Designing a nanobody against a bacterial DUF5655 domain-containing protein

The nanobody covers a patch of strands and adjoining loops on its target, a bacterial DUF5655 domain-containing protein. This surface mixes charged and hydrophobic side chains and includes a glycine-rich loop bearing a tryptophan.

Target sequence: MLFDHLRDEVMRLDAGITQEVLKLYIAFKAETNFVDVVPQKSRLRLSLNMQFHELVDPKGIAKDVTNVGRWGNGDVEIGFSDLAQLPYIMGLIRQAFEKQMESALV

Starting nanobody sequence: QVQLVESGGGSVQPGESLRLSCQASGRSLDGFGMAWYRQAPGKQRELVARIMEGGDTNYGDSAWGRFTISRDNTRNTVYLQMTSLNVEDTAVYYCNGVAFDEDDLDIEEDYWGRGTQVTVSS

Structure prediction before any mutation:
């Protein structure tokens, strides 16, 4: 199941990460949510809690939602529909996690 | 169908505070992500603050540290407390609400108020 693979990888980023299951989405939290997951019919929709211009995304798979009225915390939206994408998507998620941890420490 | 009505705008001097309110009608704000955006003349609309259903908040760069978004679901209302206002905060402020369709999570429904003018001038 695609979500189970994603959850396992996200939880491996750091022992302090917690999961919060809400009515319509699942949140992964460090100081606050760094990625939110909405299960959709054909994909998992991810929202990364970071500014779009801070993201390094050489394959260009993330959508800039900075000034768009869309459901989600943060400015980065990613669709995840193929397990083969997981290693690359984890690289993007790690950026959101590390950005949040940088803000909390410094 | 949801209607969002902003209020609390007006003219103030630099350094003063204002509280904006956004009253929703037609549907409960349960399940909504709520936000304030602003648009100054000749500029693109920009995010001021977001508050998610779970209470997590996110602030635009210009608002961080000075503005606070909050929600009161019992009053079906979202607030923006603005402090230390300056002339660059002059804009029309828009309330935004986004929810997923009750029958299809693939469909987002977004709602916008007509805006409330905030003018900061000396």
């Amino acid at each position: 199941m695609l979500f189970d693979h994603l959850r396992d990888e996200v939880m491996r980023l750091d022992a302090g990460i917690t999961q919060e299951v809400l009515k319509l989405y699942i949140a992964f939290k460090a100081e606050t949510n760094f990625v939110d997951v909405v299960p959709q019919k054909s994909r998992l929709r991810l929202s990364l809690n970071m500014q779009f211009h801070e993201l390094v995304d050489p394959k260009g798979i993330a959508k800039d939602v900075t000034n768009v009225g869309r459901w989600g915390n943060g400015d980065v939206e990613i669709g995840f529909s193929d397990l083969a994408q997981l290693p690359y998507i984890m690289g993007l998620i790690r950026q959101a996690f590390e950005k949040q941890m940088e803000s909390a420490l410094v | 169908q949801v209607q969002l009505v902003e209020s609390g705008g007006g003219s103030v001097q630099p350094g003063e505070s204002l509280r904006l309110s956004c009253q929703a009608s037609g549907r409960s704000l349960d399940g909504f992500g709520m936000a304030w955006y602003r648009q100054a003349p000749g500029k693109q609309r920009e995010l001021v603050a977001r508050i998610m259903e779970g209470g997590d908040t996110n602030y635009g760069d210009s608002a961080w540290g000075r503005f606070t978004i909050s929600r009161d679901n019992t009053r079906n209302t979202v607030y923006l407390q603005m402090t230390s206002l300056n002339v660059e905060d002059t804009a029309v402020y828009y309330c935004n609400g986004v929810a997923f369709d009750e029958d299809d999570l693939d469909i987002e429904e977004d709602y916008w108020g007509r805006g409330t003018q905030v003018t900061v001038s000396s």

Every structure and binding outcome here is computed, and none is measured. Each step mutates the parent sequence, meaning the best binder so far. Numbering is sequential along each chain rather than by an antibody scheme, and CDR1, CDR2 and CDR3 are the nanobody's binding loops.

Would you estimate that valine 98 to alanine, in CDR3, improves, impairs or maintains binding?

Result: Binding is predicted to improve, and the mutation is kept. The starting design cannot be placed reliably on the target, whereas Ala98 rests against target Arg70 and Trp71. The smaller side chain may let that loop come closer.

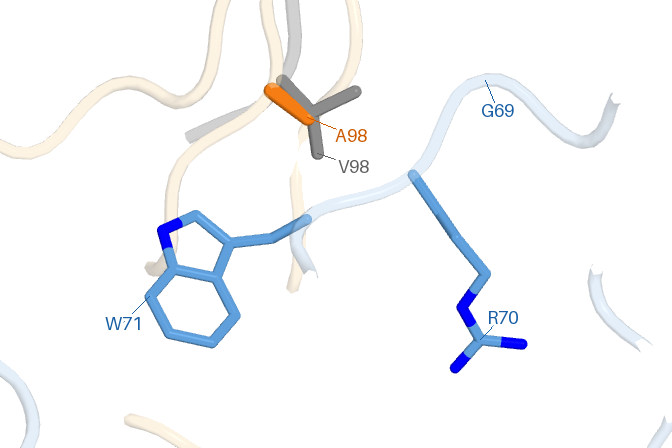
Valine 98 to alanine near target Gly69, Arg70 and Trp71, with the old side chain gray, the new one orange and target residues blue. In every panel, a dashed line is a polar contact in that particular model; a bond that most other predictions lack is treated as absent in the text.

Is binding impaired by alanine 99 to leucine, in CDR3?

Result: Yes, predicted binding is severely impaired, and the parent sequence stays. Ala99 only grazes target Trp71, and with leucine the binder's placement becomes uncertain. There may be little room beside the tryptophan.

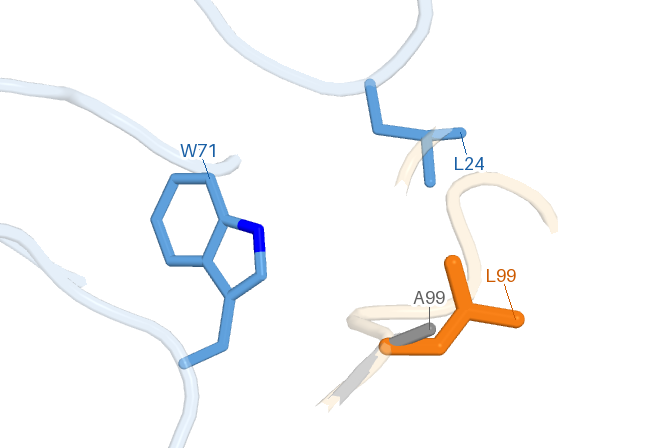
Alanine 99 to leucine, overlaid on the parent's pose, with target Leu24 and Trp71.

Is binding gained or reduced with asparagine 58 to leucine, in CDR2?

Result: Sharply reduced in the prediction, so asparagine stays. Asn58 hydrogen bonds to target Asn49. A leucine side chain cannot do this, which may explain why the variant finds no convincing fit.

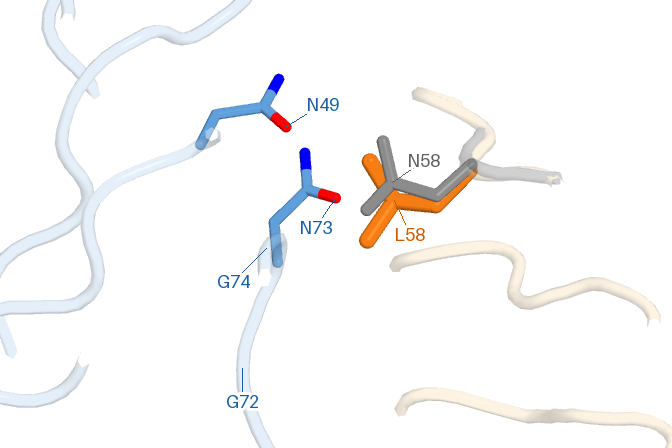
Asparagine 58 to leucine, overlaid on the parent's pose, with target Asn49 and Asn73.

Is the arginine 50 to tryptophan variant, in CDR2, worse at binding than the parent sequence?

Result: Yes, it is predicted to be far worse and is dropped. Arg50 hydrogen bonds to the backbone of target Gly72 and Gly74. The variant has no dependable placement, perhaps because a rigid ring cannot replace arginine's long reach and multiple hydrogen bond donors.

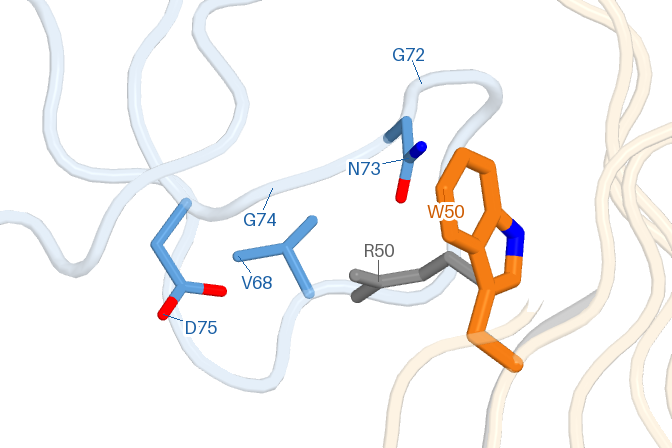
Arginine 50 to tryptophan, overlaid on the parent's pose, with target Gly72, Gly74 and Asp75.

Is combining aspartate 56 to arginine in CDR2 with phenylalanine 100 to threonine and glutamate 108 to asparagine in CDR3 an improvement?

Result: No, it is a large predicted setback and is discarded. In the parent sequence, Asp56 hydrogen bonds to target Thr32, Phe100 lies against target Val38, Arg45 and Trp71, and Glu108 forms salt bridges with target Arg45 and Arg70. The variant yields no credible complex. Lost aromatic packing and charge pairing could both contribute.

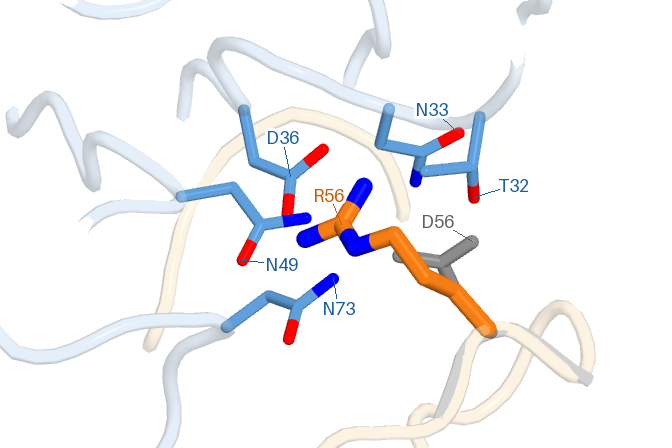
Aspartate 56 to arginine, overlaid on the parent's pose, with target Thr32 and Asn33.

Would you expect asparagine 96 to threonine, in CDR3, to improve, impair or maintain binding?

Result: It is predicted to impair binding and is not kept. Asn96 only brushes target Gly69 and Arg70, yet threonine leaves the binder's position in doubt. These faint contacts do not explain the loss.

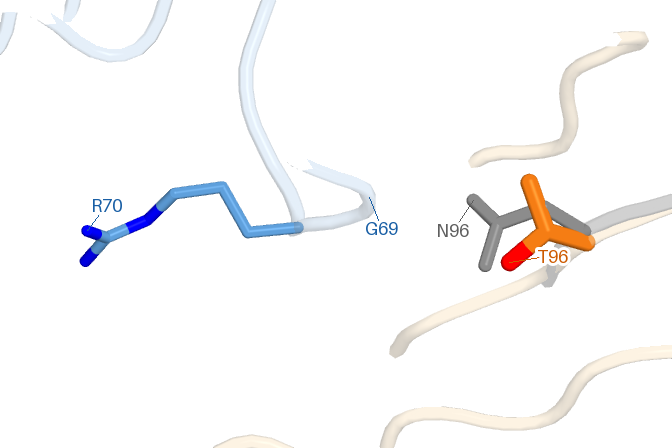
Asparagine 96 to threonine, overlaid on the parent's pose, with target Gly69 and Arg70.

Is binding impaired by alanine 99 to glycine, in CDR3?

Result: Not at all; predicted binding is enhanced, and glycine joins the parent sequence. Contact with target Trp71 stays marginal. Elsewhere, binder Arg45, Gly54 and Asp56 gain backbone hydrogen bonds to target Asn67, Tyr25 and Asn73, respectively, while some contacts vanish, including binder Glu102's salt bridge to target Lys23. Together with the leucine result, this suggests that less bulk here helps the binder settle.

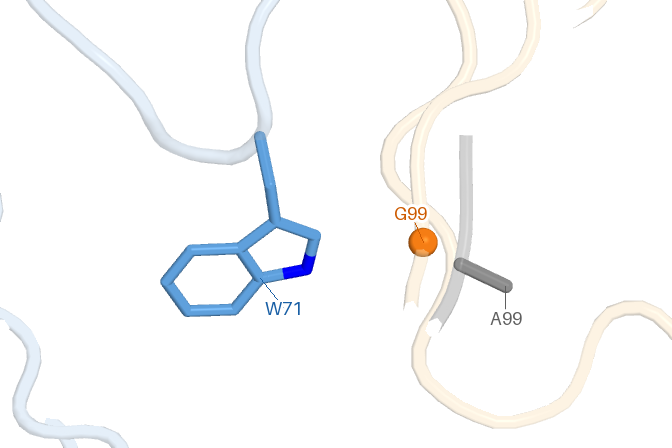
Alanine 99 to glycine beside target Trp71.

Is binding gained or reduced with glycine 31 to leucine, in CDR1?

Result: Gained, by prediction, and leucine is carried forward. Gly31's backbone hydrogen bond to target Trp71 gives way to packing against target Lys23, whose long hydrocarbon stem plausibly suits leucine. Binder Glu53 also comes to lie against target Tyr25 and Trp71, hydrogen bonding to the latter.

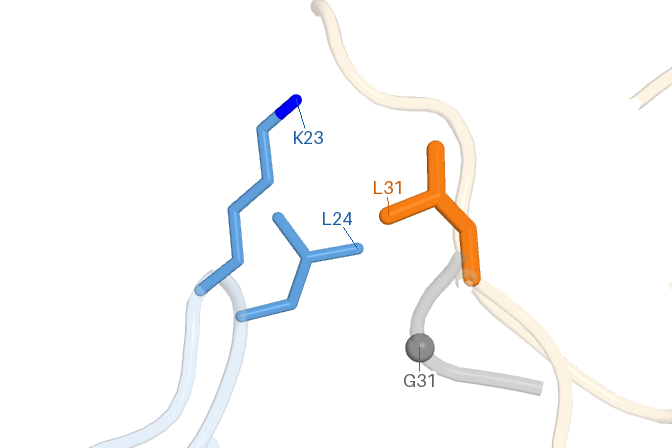
Glycine 31 to leucine with target Lys23 and Leu24.

Is a variant with aspartate 56 to glutamate in CDR2, plus alanine 98 to proline and leucine 105 to phenylalanine in CDR3, worse at binding than the parent sequence?

Result: Yes, it is computed to be much worse and is set aside. Asp56 pairs with target Lys29, Ala98 contacts target Trp71, and Leu105 nestles against target Leu24, Val38 and Pro39. The variant has no trustworthy fit. Proline might distort CDR3 or phenylalanine crowd its site, but the effects cannot be separated.

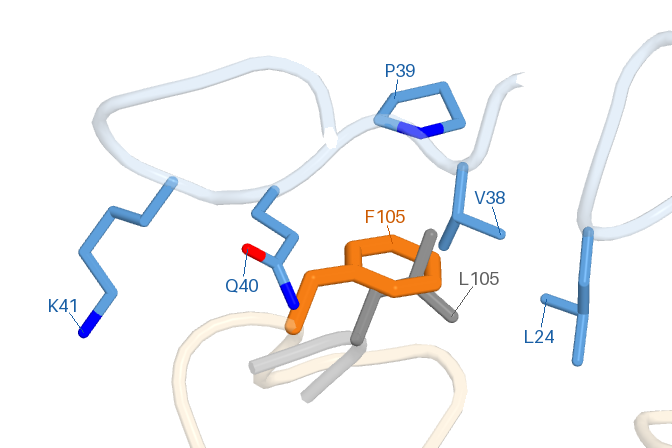
Leucine 105 to phenylalanine with target Leu24, Val38 and Pro39.

Is combining glycine 33 to arginine in CDR1, aspartate 56 to glutamate in CDR2 and aspartate 110 to serine in CDR3 an improvement?

Result: Yes, a predicted improvement, and all three are kept. Gly33 and Asp110 hardly reach the target, whereas Arg33 and Ser110 hydrogen bond to its backbone at Arg70 and Gly69, respectively. Glu56 keeps the salt bridge to target Lys29 but loses the bond to Thr32, and binder Arg50 gains a salt bridge to target Asp75. A better grip on the glycine-rich loop may be responsible, though no single mutation can take the credit.

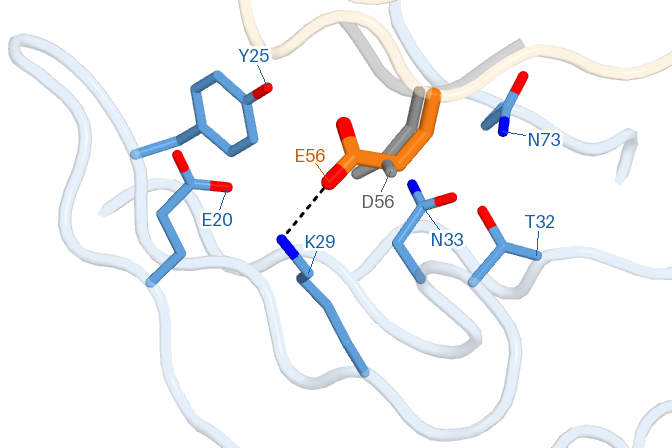
Aspartate 56 to glutamate with target Glu20, Lys29 and Asn33.

Would you estimate that methionine 52 to asparagine in CDR2, with leucine 105 to tyrosine and serine 110 to arginine in CDR3, improves, impairs or maintains binding?

Result: Modelled binding is greatly impaired, so the parent sequence stands. Met52 lies against target Tyr25, Trp71, Gly72 and Asn73, while Asn52 hydrogen bonds to that tyrosine but leaves the tryptophan and glycine. Tyr105 loses target Val38 and Pro39, and Arg110 brings a positive charge near target Arg70. Reduced packing and repulsion may both matter.

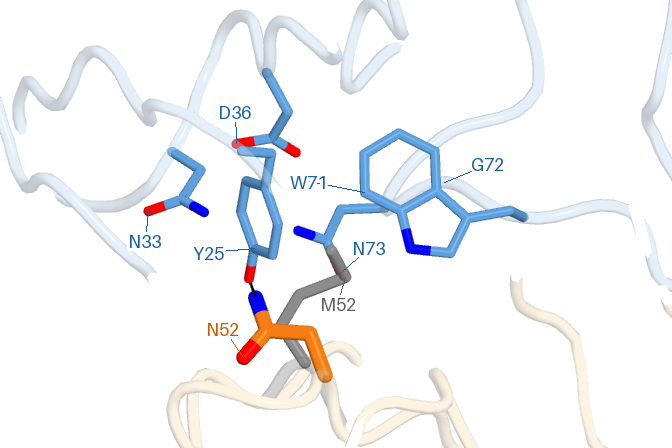
Methionine 52 to asparagine with target Tyr25, Trp71 and Asn73.

Is binding impaired by glutamate 53 to methionine, in CDR2?

Result: Yes, it is impaired in the prediction, and glutamate stays. Both side chains rest against target Tyr25 and Trp71, but only glutamate hydrogen bonds to the tryptophan. That polar contact appears to add something beyond packing.

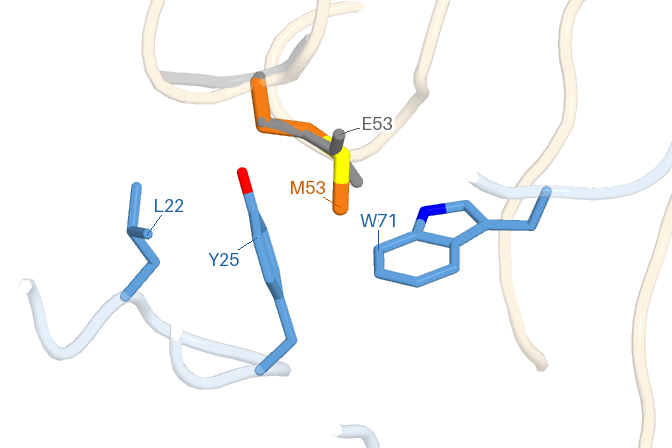
Glutamate 53 to methionine with target Leu22, Tyr25 and Trp71.

Is binding gained or reduced with glutamate 56 to asparagine, in CDR2?

Result: Computed binding is reduced, and the mutation is dropped. Asn56 removes a like charge near target Glu20 and hydrogen bonds to target Glu20, Lys29 and Thr32, but gives up the salt bridge to that lysine. Binder Glu53 also loses hold of target Trp71. These losses seem to outweigh the new bonds.

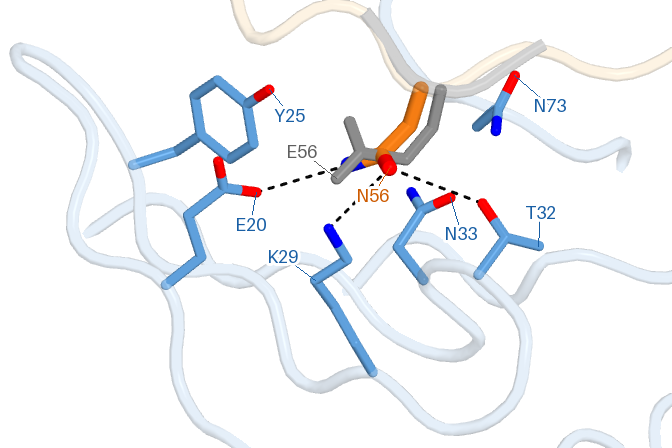
Glutamate 56 to asparagine with target Glu20, Lys29 and Thr32.

Is a variant with leucine 31 to tryptophan in CDR1, glycine 54 to methionine in CDR2 and aspartate 106 to leucine in CDR3 worse at binding than the parent sequence?

Result: Yes, it is predicted to be far worse and is discarded. Trp31 still meets target Lys23, and Met54 merely skims target Leu22. Leu106 trades a hydrogen bond to the backbone of target Lys41 for contact with neighbouring Gln40, while binder Glu53 parts from target Trp71. The added bulk apparently fails to repay the lost contacts, but blame cannot be assigned singly.

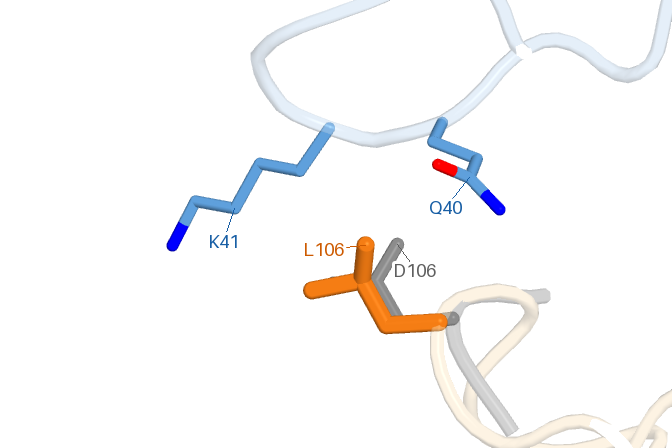
Aspartate 106 to leucine with target Gln40 and Lys41.

Is leucine 105 to tyrosine alone, in CDR3, an improvement over the parent sequence?

Result: No, predicted binding declines, and leucine stays. Tyr105 keeps contact with target Leu24, Val38 and Gln40 but loses Pro39, and binder Glu102 loses its salt bridge to target Lys23. This hydrophobic patch may fit a compact, branched side chain better than a flat ring.

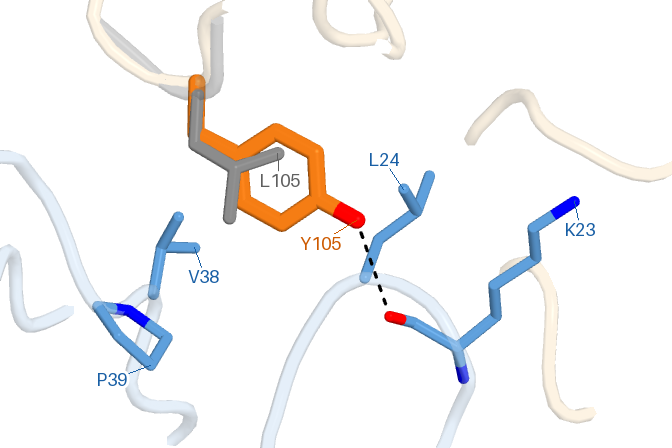
Leucine 105 to tyrosine with target Leu24, Val38 and Pro39.

Would you expect arginine 50 to tryptophan in CDR2, with aspartate 106 to phenylalanine and serine 110 to arginine in CDR3, to improve, impair or maintain binding?

Result: It is predicted to impair binding heavily, and none of the mutations is kept. Binder Arg50, Asp106 and Ser110 hydrogen bond to the target backbone at Gly74, Lys41 and Gly69, respectively, and Arg50 also pairs with target Asp75. The variant cannot be positioned with confidence. Trp50, harmful alone earlier, is a plausible contributor.

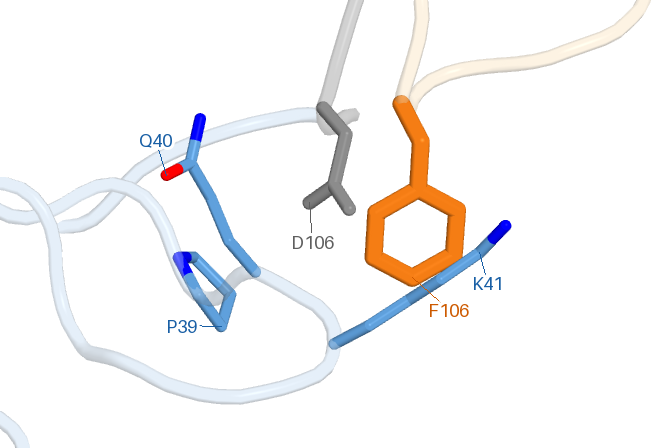
Aspartate 106 to phenylalanine, overlaid on the parent's pose, with target Pro39, Gln40 and Lys41.

The best design carries glycine 31 to leucine, glycine 33 to arginine, aspartate 56 to glutamate, valine 98 to alanine, alanine 99 to glycine and aspartate 110 to serine. It has a confidently modelled interface and is predicted to bind far better than the start.

Final nanobody sequence: QVQLVESGGGSVQPGESLRLSCQASGRSLDLFRMAWYRQAPGKQRELVARIMEGGETNYGDSAWGRFTISRDNTRNTVYLQMTSLNVEDTAVYYCNGAGFDEDDLDIEESYWGRGTQVTVSS

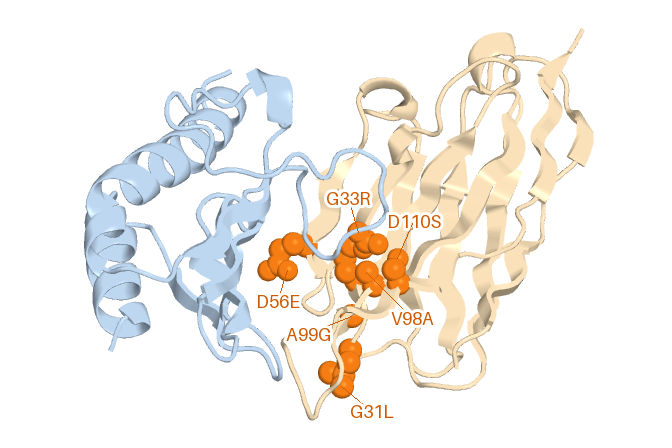
The final complex, with the target pale blue, the binder pale orange and side chains that differ from the start as orange spheres.

What does this target want from a binder? The predictions favor surrounding target Trp71 with the binder's hydrophobic Met52 and Phe100 and hydrogen-bonding Glu53, while keeping positions 98 and 99 small. They favor hydrogen bond donors at binder positions 33, 50 and 110 for the backbone of the same target loop, asparagine at 58 and 96, and leucine for packing at 31 and 105. Acidic binder residues suit the target's positive charges, with Glu56 facing its Lys29, Glu102 its Lys23, Asp104 its Lys41, and Glu108 its Arg45 and Arg70.

In the binder, the predictions disfavor bulk at 99, tryptophan at 50, tyrosine at 105, nonpolar replacements at 53 or 58, and losing the negative charge at 56. Arginine at 110 and hydrophobic residues at 106 also look unfavorable, although that evidence, like the case for keeping Met52, Phe100 and Glu108, comes from combined mutations.